# Side-chain swaps in a minibinder against Yersinia gp16

The target is the Mu-like prophage protein gp16 from Yersinia.

Target sequence: MNKPQIIRLIHIAKSQLKLDDDTYRVLLANAANGKTSCSVMSFQELQDVYSEFQQRGFKRHFKKPTPRVKPNSKGLSRAAEIPKIRAVWNTMFLHGFVGSDDELALNAYVKRMTSQLNKGVGVAEVGWLDGWLAFRVLECIKQWHIRLMLESMVARRKALPVNPMTGDESRDYPVIANAYEASL

Starting binder: MKVLTRSQFRRWLKHTQFGGPPPDDVPLDEPGDDIPMTPEQEAIFERDWAGYQAFVAEQEAAQ

Co-folded model of the target and the binder:
């Protein structure tokens, strides 16, 4: 893990353990040489804080919401890809790769990714994606998440999954996500 | 902003599908036809170029 990822996971742990701010700051200070803010901690101090929260019951839960296609096609979006895009984004957040599970951040990504394909007019919200643009965004976000997971496994010297049909490294999103989570 | 040429779409796809972190705007003013791709990436490019052309045709039909 790198510093930004550890800091994001510490903030997730605060929320999951339902720590008030005073208790949180005391736990930081006790584990990190009196420091009460993650922003001033060394990598080792961040690891020590993270270990402390794990000892106090923080567990990384990777259950994904089941993607559903709802009557979004009547007023929001008709694309079956939209629930899948949201599921990938939430999984990236739970992995600590993105800083927010807020849909505003996902919408900014969607707008950026669609702008040059849609004559400079990016799709402002994920729920407005339709047709080929929804497919394109889903493919891009999956590949981005795959790269992050593979880079983490390589940096931690973990075995990478292989495609049994070809013998090459797998690029299948569910396979890589399962391997990444098992490697933690 | 105009419909992307084949060369511009190739550059966009290489950067956004096969590249690193999430992109800022892709620089489309350089030719994409000289960008190296593996045989697997070439197959994905041909599929997605055809999809983009169909998307553009559908938008023009709706105008």
């Amino acid at each position: 893990m790198n510093k930004p990822q550890i800091i994001r996971l510490i903030h997730i742990a605060k929320s999951q353990l339902k720590l008030d701010d005073d208790t949180y700051r005391v736990l930081l200070a006790n584990a990190a040489n009196g420091k009460t803010s993650c922003s001033v901690m060394s990598f080792q101090e961040l690891q020590d804080v993270y270990s402390e929260f794990q000892q106090r019951g923080f567990k990384r839960h990777f259950k994904k919401p089941t993607p559903r296609v709802k009557p979004n096609s009547k007023g929001l979006s008709r694309a079956a890809e939209i629930p899948k895009i949201r599921a990938v984004w939430n999984t990236m957040f739970l992995h600590g790769f993105v800083g927010s599970d807020d849909e505003l951040a996902l919408n900014a990504y969607v707008k950026r990714m669609t702008s040059q394909l849609n004559k400079g007019v990016g799709v402002a919200e994920v729920g407005w994606l339709d047709g080929w643009l929804a497919f394109r965004v889903l493919e891009c976000i999956k590949q981005w998440h795959i790269r992050l997971m593979l880079e983490s496994m390589v940096a931690r010297r973990k075995a990478l999954p292989v495609n049994p049909m070809t013998g090459d490294e797998s690029r299948d999103y569910p396979v890589i996500a399962n391997a990444y989570e098992a490697s933690l | 902003m105009k419909v992307l040429t084949r060369s511009q779409f190739r550059r966009w796809l290489k950067h956004t599908q096969f590249g690193g972190p999430p992109p800022d705007d892709v620089p489309l003013d350089e030719p994409g036809d000289d960008i190296p791709m593996t045989p697997e990436q070439e197959a994905i490019f041909e599929r997605d170029w055809a999809g983009y052309q169909a998307f553009v045709a559908e938008q023009e039909a709706a105008q």

All structures and binding effects described here are computed predictions, not measurements.

1. The first variant applies Thr16Tyr/Pro23Leu/Asp48Glu to the starting binder, our initial incumbent. Thr16 in helix 1 and Pro23 in the loop rest on target Met113, the Pro23 backbone hydrogen-bonds to target Arg112, and Asp48 in helix 2 forms a salt bridge with target Arg136. The combination is predicted to be very harmful. No reliable bound arrangement emerges, so contacts cannot identify the cause.

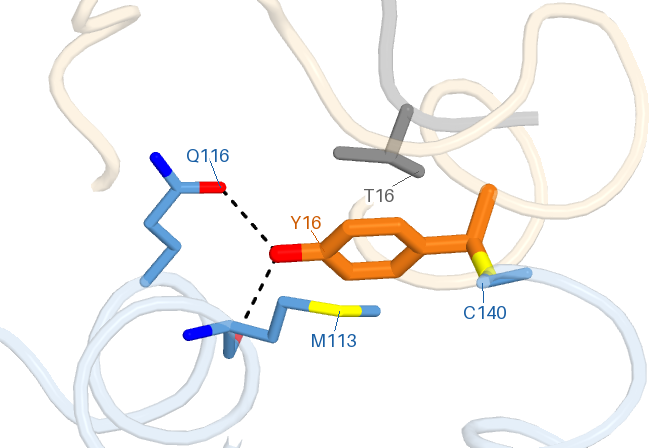
Thr16Tyr near target Met113, Gln116 and Cys140, with the old side chain gray, the new one orange and target residues blue. Here and below, any dashes link polar atoms that lie close in one sampled model; the text counts only contacts that most of the models share.

2. Gln17Tyr replaces a helix 1 residue that hydrogen-bonds to target Arg136 and, through its backbone, to target Arg147. This swap is predicted to be helpful, and the variant becomes the incumbent. The tyrosine lies against target Glu139, Cys140 and Gln143, suggesting that a broad ring covering this stretch of helix is worth more than glutamine's hydrogen bonding.

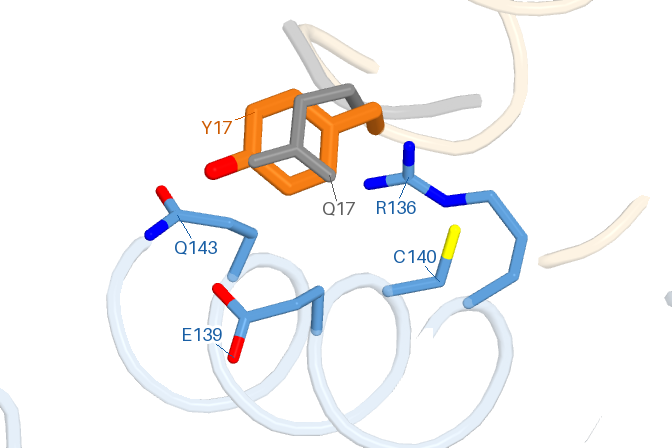
Gln17Tyr with target Arg136, Glu139, Cys140 and Gln143.

3. In the binder's loop, Pro21Leu changes a residue that only grazes target Trp144. It is predicted to be strongly harmful, and the binder can no longer be placed with confidence. Proline restricts the backbone, so the loop may depend on that stiffness, at least in this sequence.

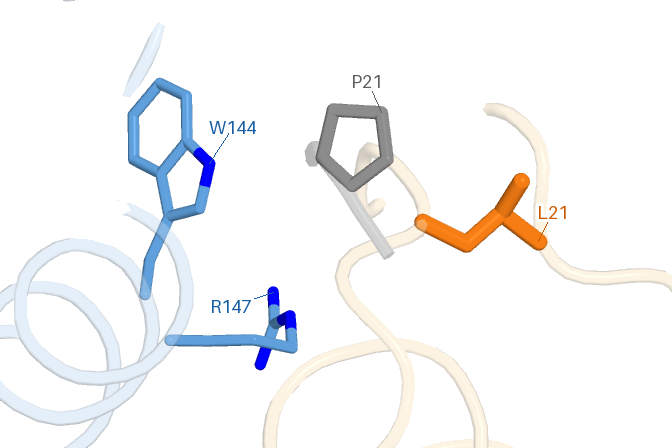
Pro21Leu, overlaid on the incumbent's pose, with target Trp144 and Arg147.

4. Lys2Glu/Tyr17Pro/Phe18Ser/Phe55Met alters both marginal and close contacts. Lys2 and Phe18 brush target Lys119 and Arg147 respectively, Tyr17 covers target Glu139, Cys140 and Gln143, and Phe55 in helix 2 meets target Trp132 and Leu133. Together the swaps are predicted to be very harmful, leaving no dependable model of the complex. Proline may disrupt helix 1, but three aromatic rings also disappear at once.

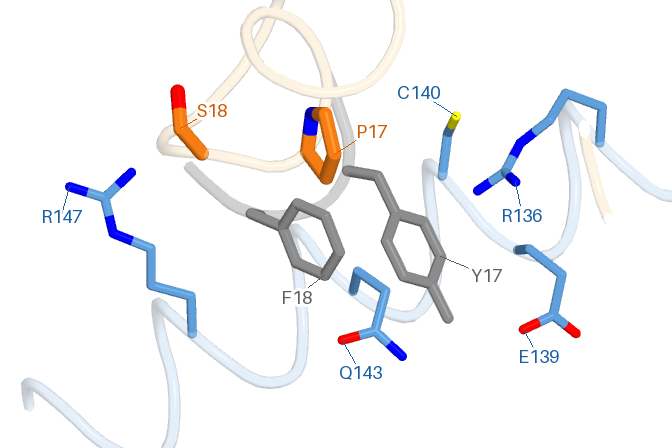
Tyr17Pro/Phe18Ser with target Arg136, Glu139, Cys140, Gln143 and Arg147.

5. In Gly19Gln/Pro21Gly/Phe55Tyr, the first two positions lightly touch target Arg147 and Trp144 respectively, while Phe55 sits on target Trp132 and Leu133. The set is predicted to be harmless but no real gain, so the incumbent stays. Gln19 makes a backbone hydrogen bond to target Arg147, and Tyr55 keeps the old ring's partners. Binder Tyr52 gains a hydrogen bond to the backbone of target Leu117, while binder Met1 leaves target Lys119; these changes may cancel.

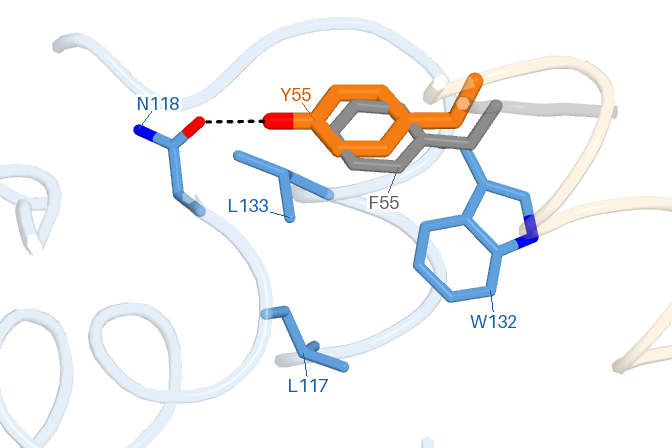
Phe55Tyr with target Leu117, Asn118, Trp132 and Leu133.

6. Lys2Tyr/Phe18Trp/Val26Leu enlarges three side chains. Lys2 and Phe18 skim target Lys119 and Arg147, and the loop's Val26 has a backbone hydrogen bond to target Gln116. The result is predicted to be severely harmful. Neither new ring gains much contact, Leu26 lacks the hydrogen bond, binder Trp12 loses target Cys140, and binder Pro22 shifts from target Trp144 to Met113. A displaced loop may outweigh the polar contacts gained elsewhere.

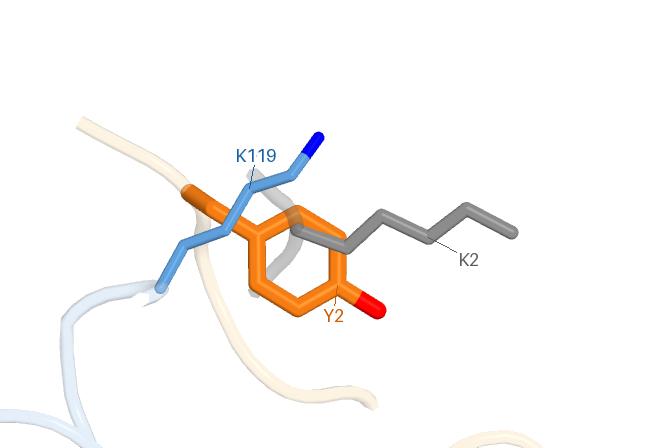
Lys2Tyr beside target Lys119.

7. Leu28Pro exchanges a loop residue that leans on target Gln116, and is predicted to be very harmful. Pro28 makes no lasting contact, binder Val26 loses its hydrogen bond to target Gln116, and binder Pro22 leaves target Trp144. Although binder Trp12 and Tyr52 gain hydrogen bonds, proline probably bends the loop out of a useful shape.

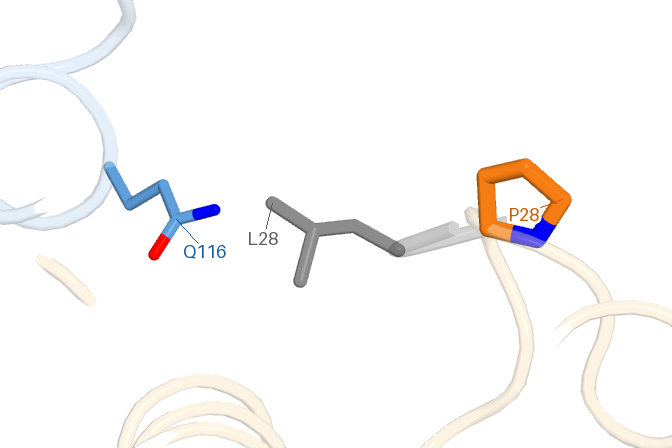
Leu28Pro beside target Gln116.

8. Trp12Phe/Pro23Val/Phe55Tyr/Gln59Glu involves both helices and the loop. Trp12 in helix 1 spans target Met113, Gln116, Leu117, Arg136 and Cys140. Pro23 now only grazes target Arg112, Phe55 rests on target Trp132 and Leu133, and Gln59 hydrogen-bonds to target Asn118. This variant is predicted to be strongly harmful. Phe12 reaches only target Gln116 and Leu117, and Glu59 disengages, although Tyr55 picks up a hydrogen bond to target Asn118. The smaller ring at position 12 is a plausible cause, but is not tested alone.

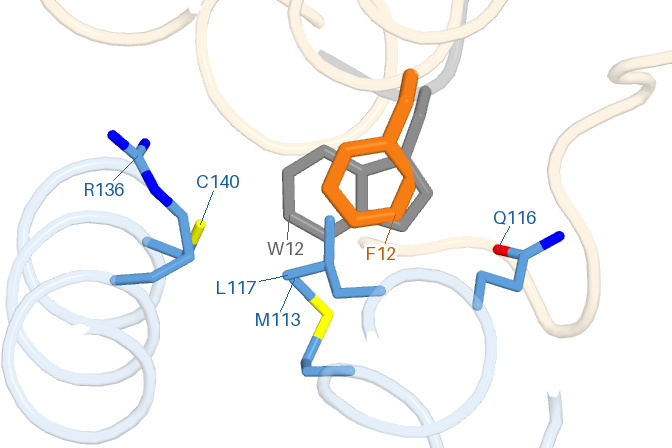
Trp12Phe with target Met113, Gln116, Leu117, Arg136 and Cys140.

9. Gly19Arg/Pro23Phe/Asp48Glu replaces two residues in faint contact with target Arg147 and Arg112, along with the salt-bridge partner of target Arg136. The trio is predicted to be very harmful. Its placement on the target is too uncertain for contacts to explain why.

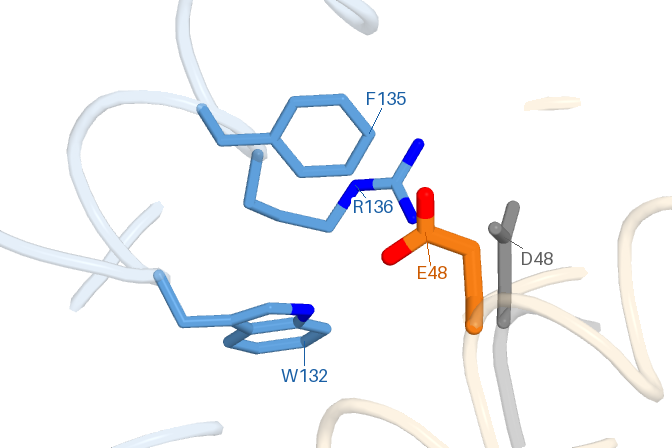
Asp48Glu, overlaid on the incumbent's pose, with target Trp132, Phe135 and Arg136.

10. Next comes Asp24Pro/Val26Ala/Gly51Leu/Phe55Tyr. In the loop, Asp24 brushes target Arg112 and the Val26 backbone bonds to target Gln116; in helix 2, Gly51 just reaches target Trp132 and Phe55 covers target Trp132 and Leu133. These swaps are predicted to be severely harmful, with no convincing binding mode. Since Phe55Tyr is tolerated in variant 5, suspicion falls on the altered loop or on crowding by Leu51.

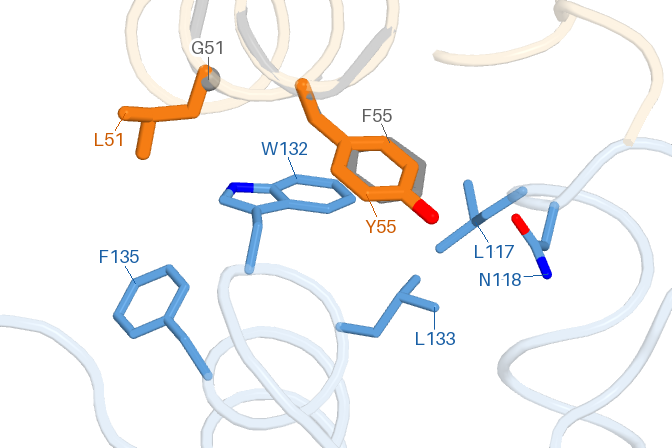
Gly51Leu/Phe55Tyr, overlaid on the incumbent's pose, with target Leu117, Asn118, Trp132, Leu133 and Phe135.

11. Val3Tyr/Pro23Val/Asp24Asn changes loop residues with little contact: Val3 with target Lys119, the others with target Arg112. Predicted to be helpful, all three pass into the new incumbent. Tyr3 lies along target Asn118 and Lys119, while Val23 stays marginal and Asn24 has no stable partner. Binder Asp25 settles on target Gln116, binder Tyr52 bonds to the backbone of target Leu117, and binder Arg47 no longer sits near the like charge of target Arg136. Added packing and reduced repulsion may both contribute.

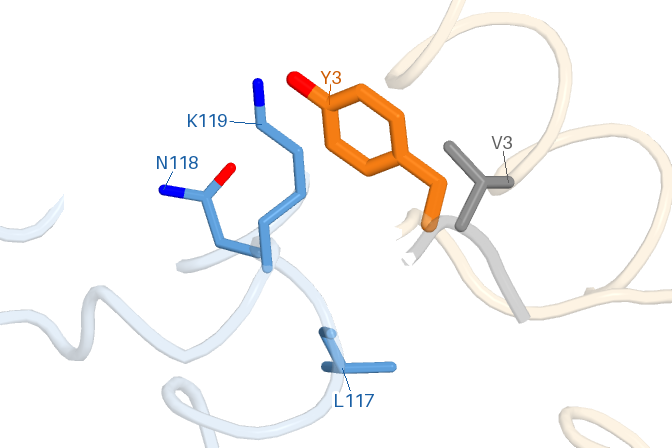
Val3Tyr with target Leu117, Asn118 and Lys119.

12. With Met1Thr/Asn24Asp/Asp48Glu, the outgoing residues are a methionine resting on target Lys119 and Gly120, an unengaged asparagine, and the aspartate paired with target Arg136. The change is predicted to be very harmful. No trustworthy complex results, but this is the third such combination containing Asp48Glu.

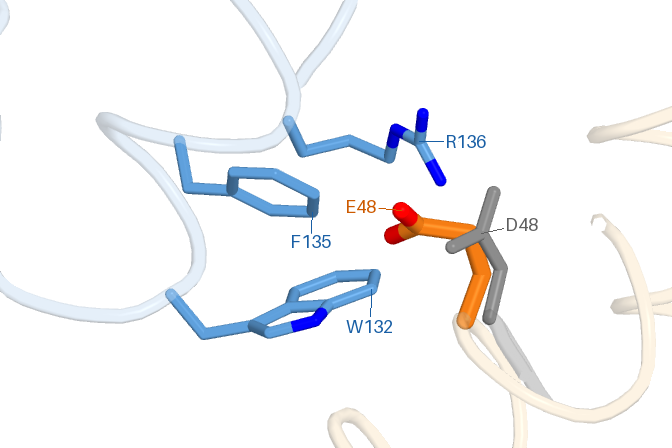
Asp48Glu, superimposed on the incumbent's pose, near target Trp132, Phe135 and Arg136.

13. Asp48Glu alone lengthens the partner of target Arg136 by one methylene group. It is predicted to be harmful, though less so than the combinations containing it. The salt bridge survives, but binder Asp25, Val26 and Leu28 lose their hold on target Gln116, which now hydrogen-bonds to binder Trp12. The extra length may shift the binder enough to unseat its loop: preserving charge need not preserve geometry.

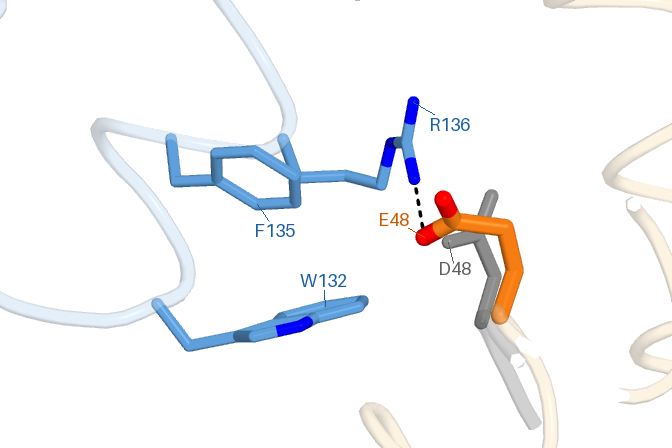
Asp48Glu with target Trp132, Phe135 and Arg136.

14. Consider Tyr3Leu/Tyr17Ser/Gly20Lys/Leu28Glu. Tyr3 contacts target Asn118 and Lys119, and Tyr17 covers target Glu139, Cys140 and Gln143 with a backbone bond to target Arg147. Gly20 grazes that arginine, and Leu28 leans on target Gln116. The variant is predicted to be strongly harmful and finds no well-defined position. Losing several packing side chains together is a likely reason.

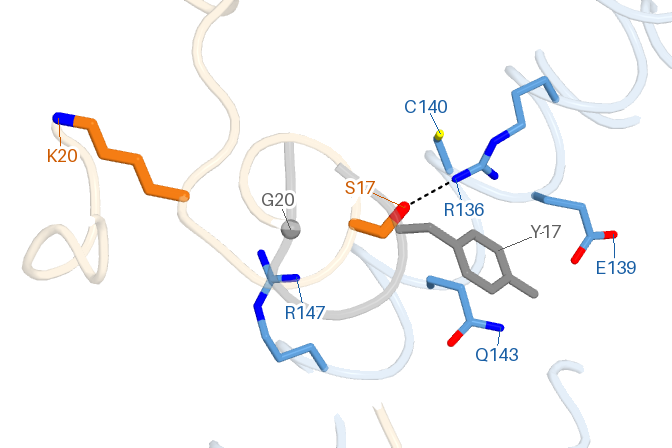
Tyr17Ser/Gly20Lys with target Arg136, Glu139, Cys140, Gln143 and Arg147.

15. Met1Thr/Lys2Tyr/Gly19Arg/Pro21Leu affects two regions. Met1 rests on target Lys119 and Gly120, with Lys2 brushing that lysine; Gly19 skims target Arg147, and Pro21 now lies against target Trp144. The set is predicted to be helpful and replaces the incumbent. Thr1 hydrogen-bonds to the backbone of target Lys119 and Leu21 meets target Arg147, while Tyr2 and Arg19 remain peripheral. Binder Val23 gains packing on target Tyr109 and Arg112, and binder Trp12 bonds to target Gln116, although binder Thr16, Tyr17 and Asp25 give up contacts. Each swap appeared earlier in a losing variant, Pro21Leu on its own, so context matters. Perhaps the loop containing Val23 and Asn24 accommodates leucine better.

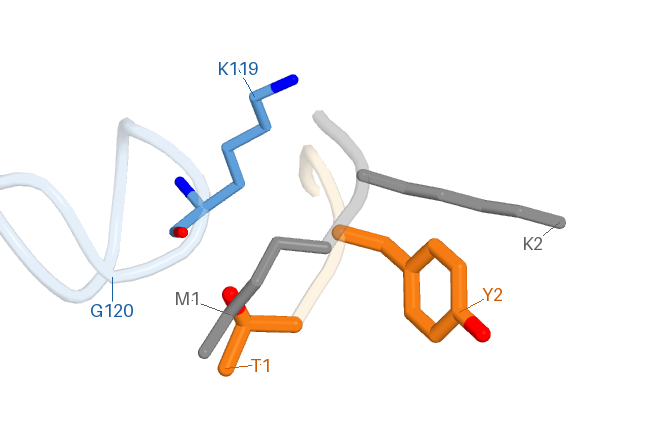
Met1Thr/Lys2Tyr with target Lys119 and Gly120.

Variant 15 is the best design overall and is predicted to be far better than the start. It carries Met1Thr/Lys2Tyr/Val3Tyr/Gln17Tyr/Gly19Arg/Pro21Leu/Pro23Val/Asp24Asn.

Final binder: TYYLTRSQFRRWLKHTYFRGLPVNDVPLDEPGDDIPMTPEQEAIFERDWAGYQAFVAEQEAAQ

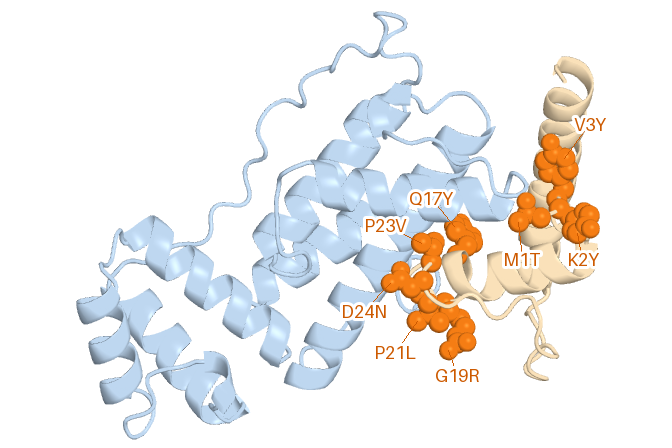
The final complex, with the target pale blue, the binder pale orange and side chains that differ from the start as orange spheres.

Against this target, the predictions favor an aromatic core. Binder Phe9, Tyr52 and Phe55 together cover target Leu117, Trp132 and Leu133, while binder Trp12 reaches from target Met113 to Cys140. Tyrosine at binder position 17 extends that cover to target Glu139 and Gln143, and is the only swap predicted to help on its own. Opposite target Arg136, position 48 is best served by the short acidic side chain of aspartate.

At the edges, the favored design puts a small hydrogen-bonding residue at position 1 and a ring at position 3, beside target Lys119. Aliphatic side chains at positions 21 and 23 meet target Arg147 and the target patch of Tyr109, Arg112 and Met113 respectively, although these edge choices are supported only in combination. The predictions argue against glutamate at 48, proline at 28 and leucine at 21 without accompanying changes. Less directly, they also discourage shrinking binder Trp12 or Tyr17, or disturbing the loop around binder Val26.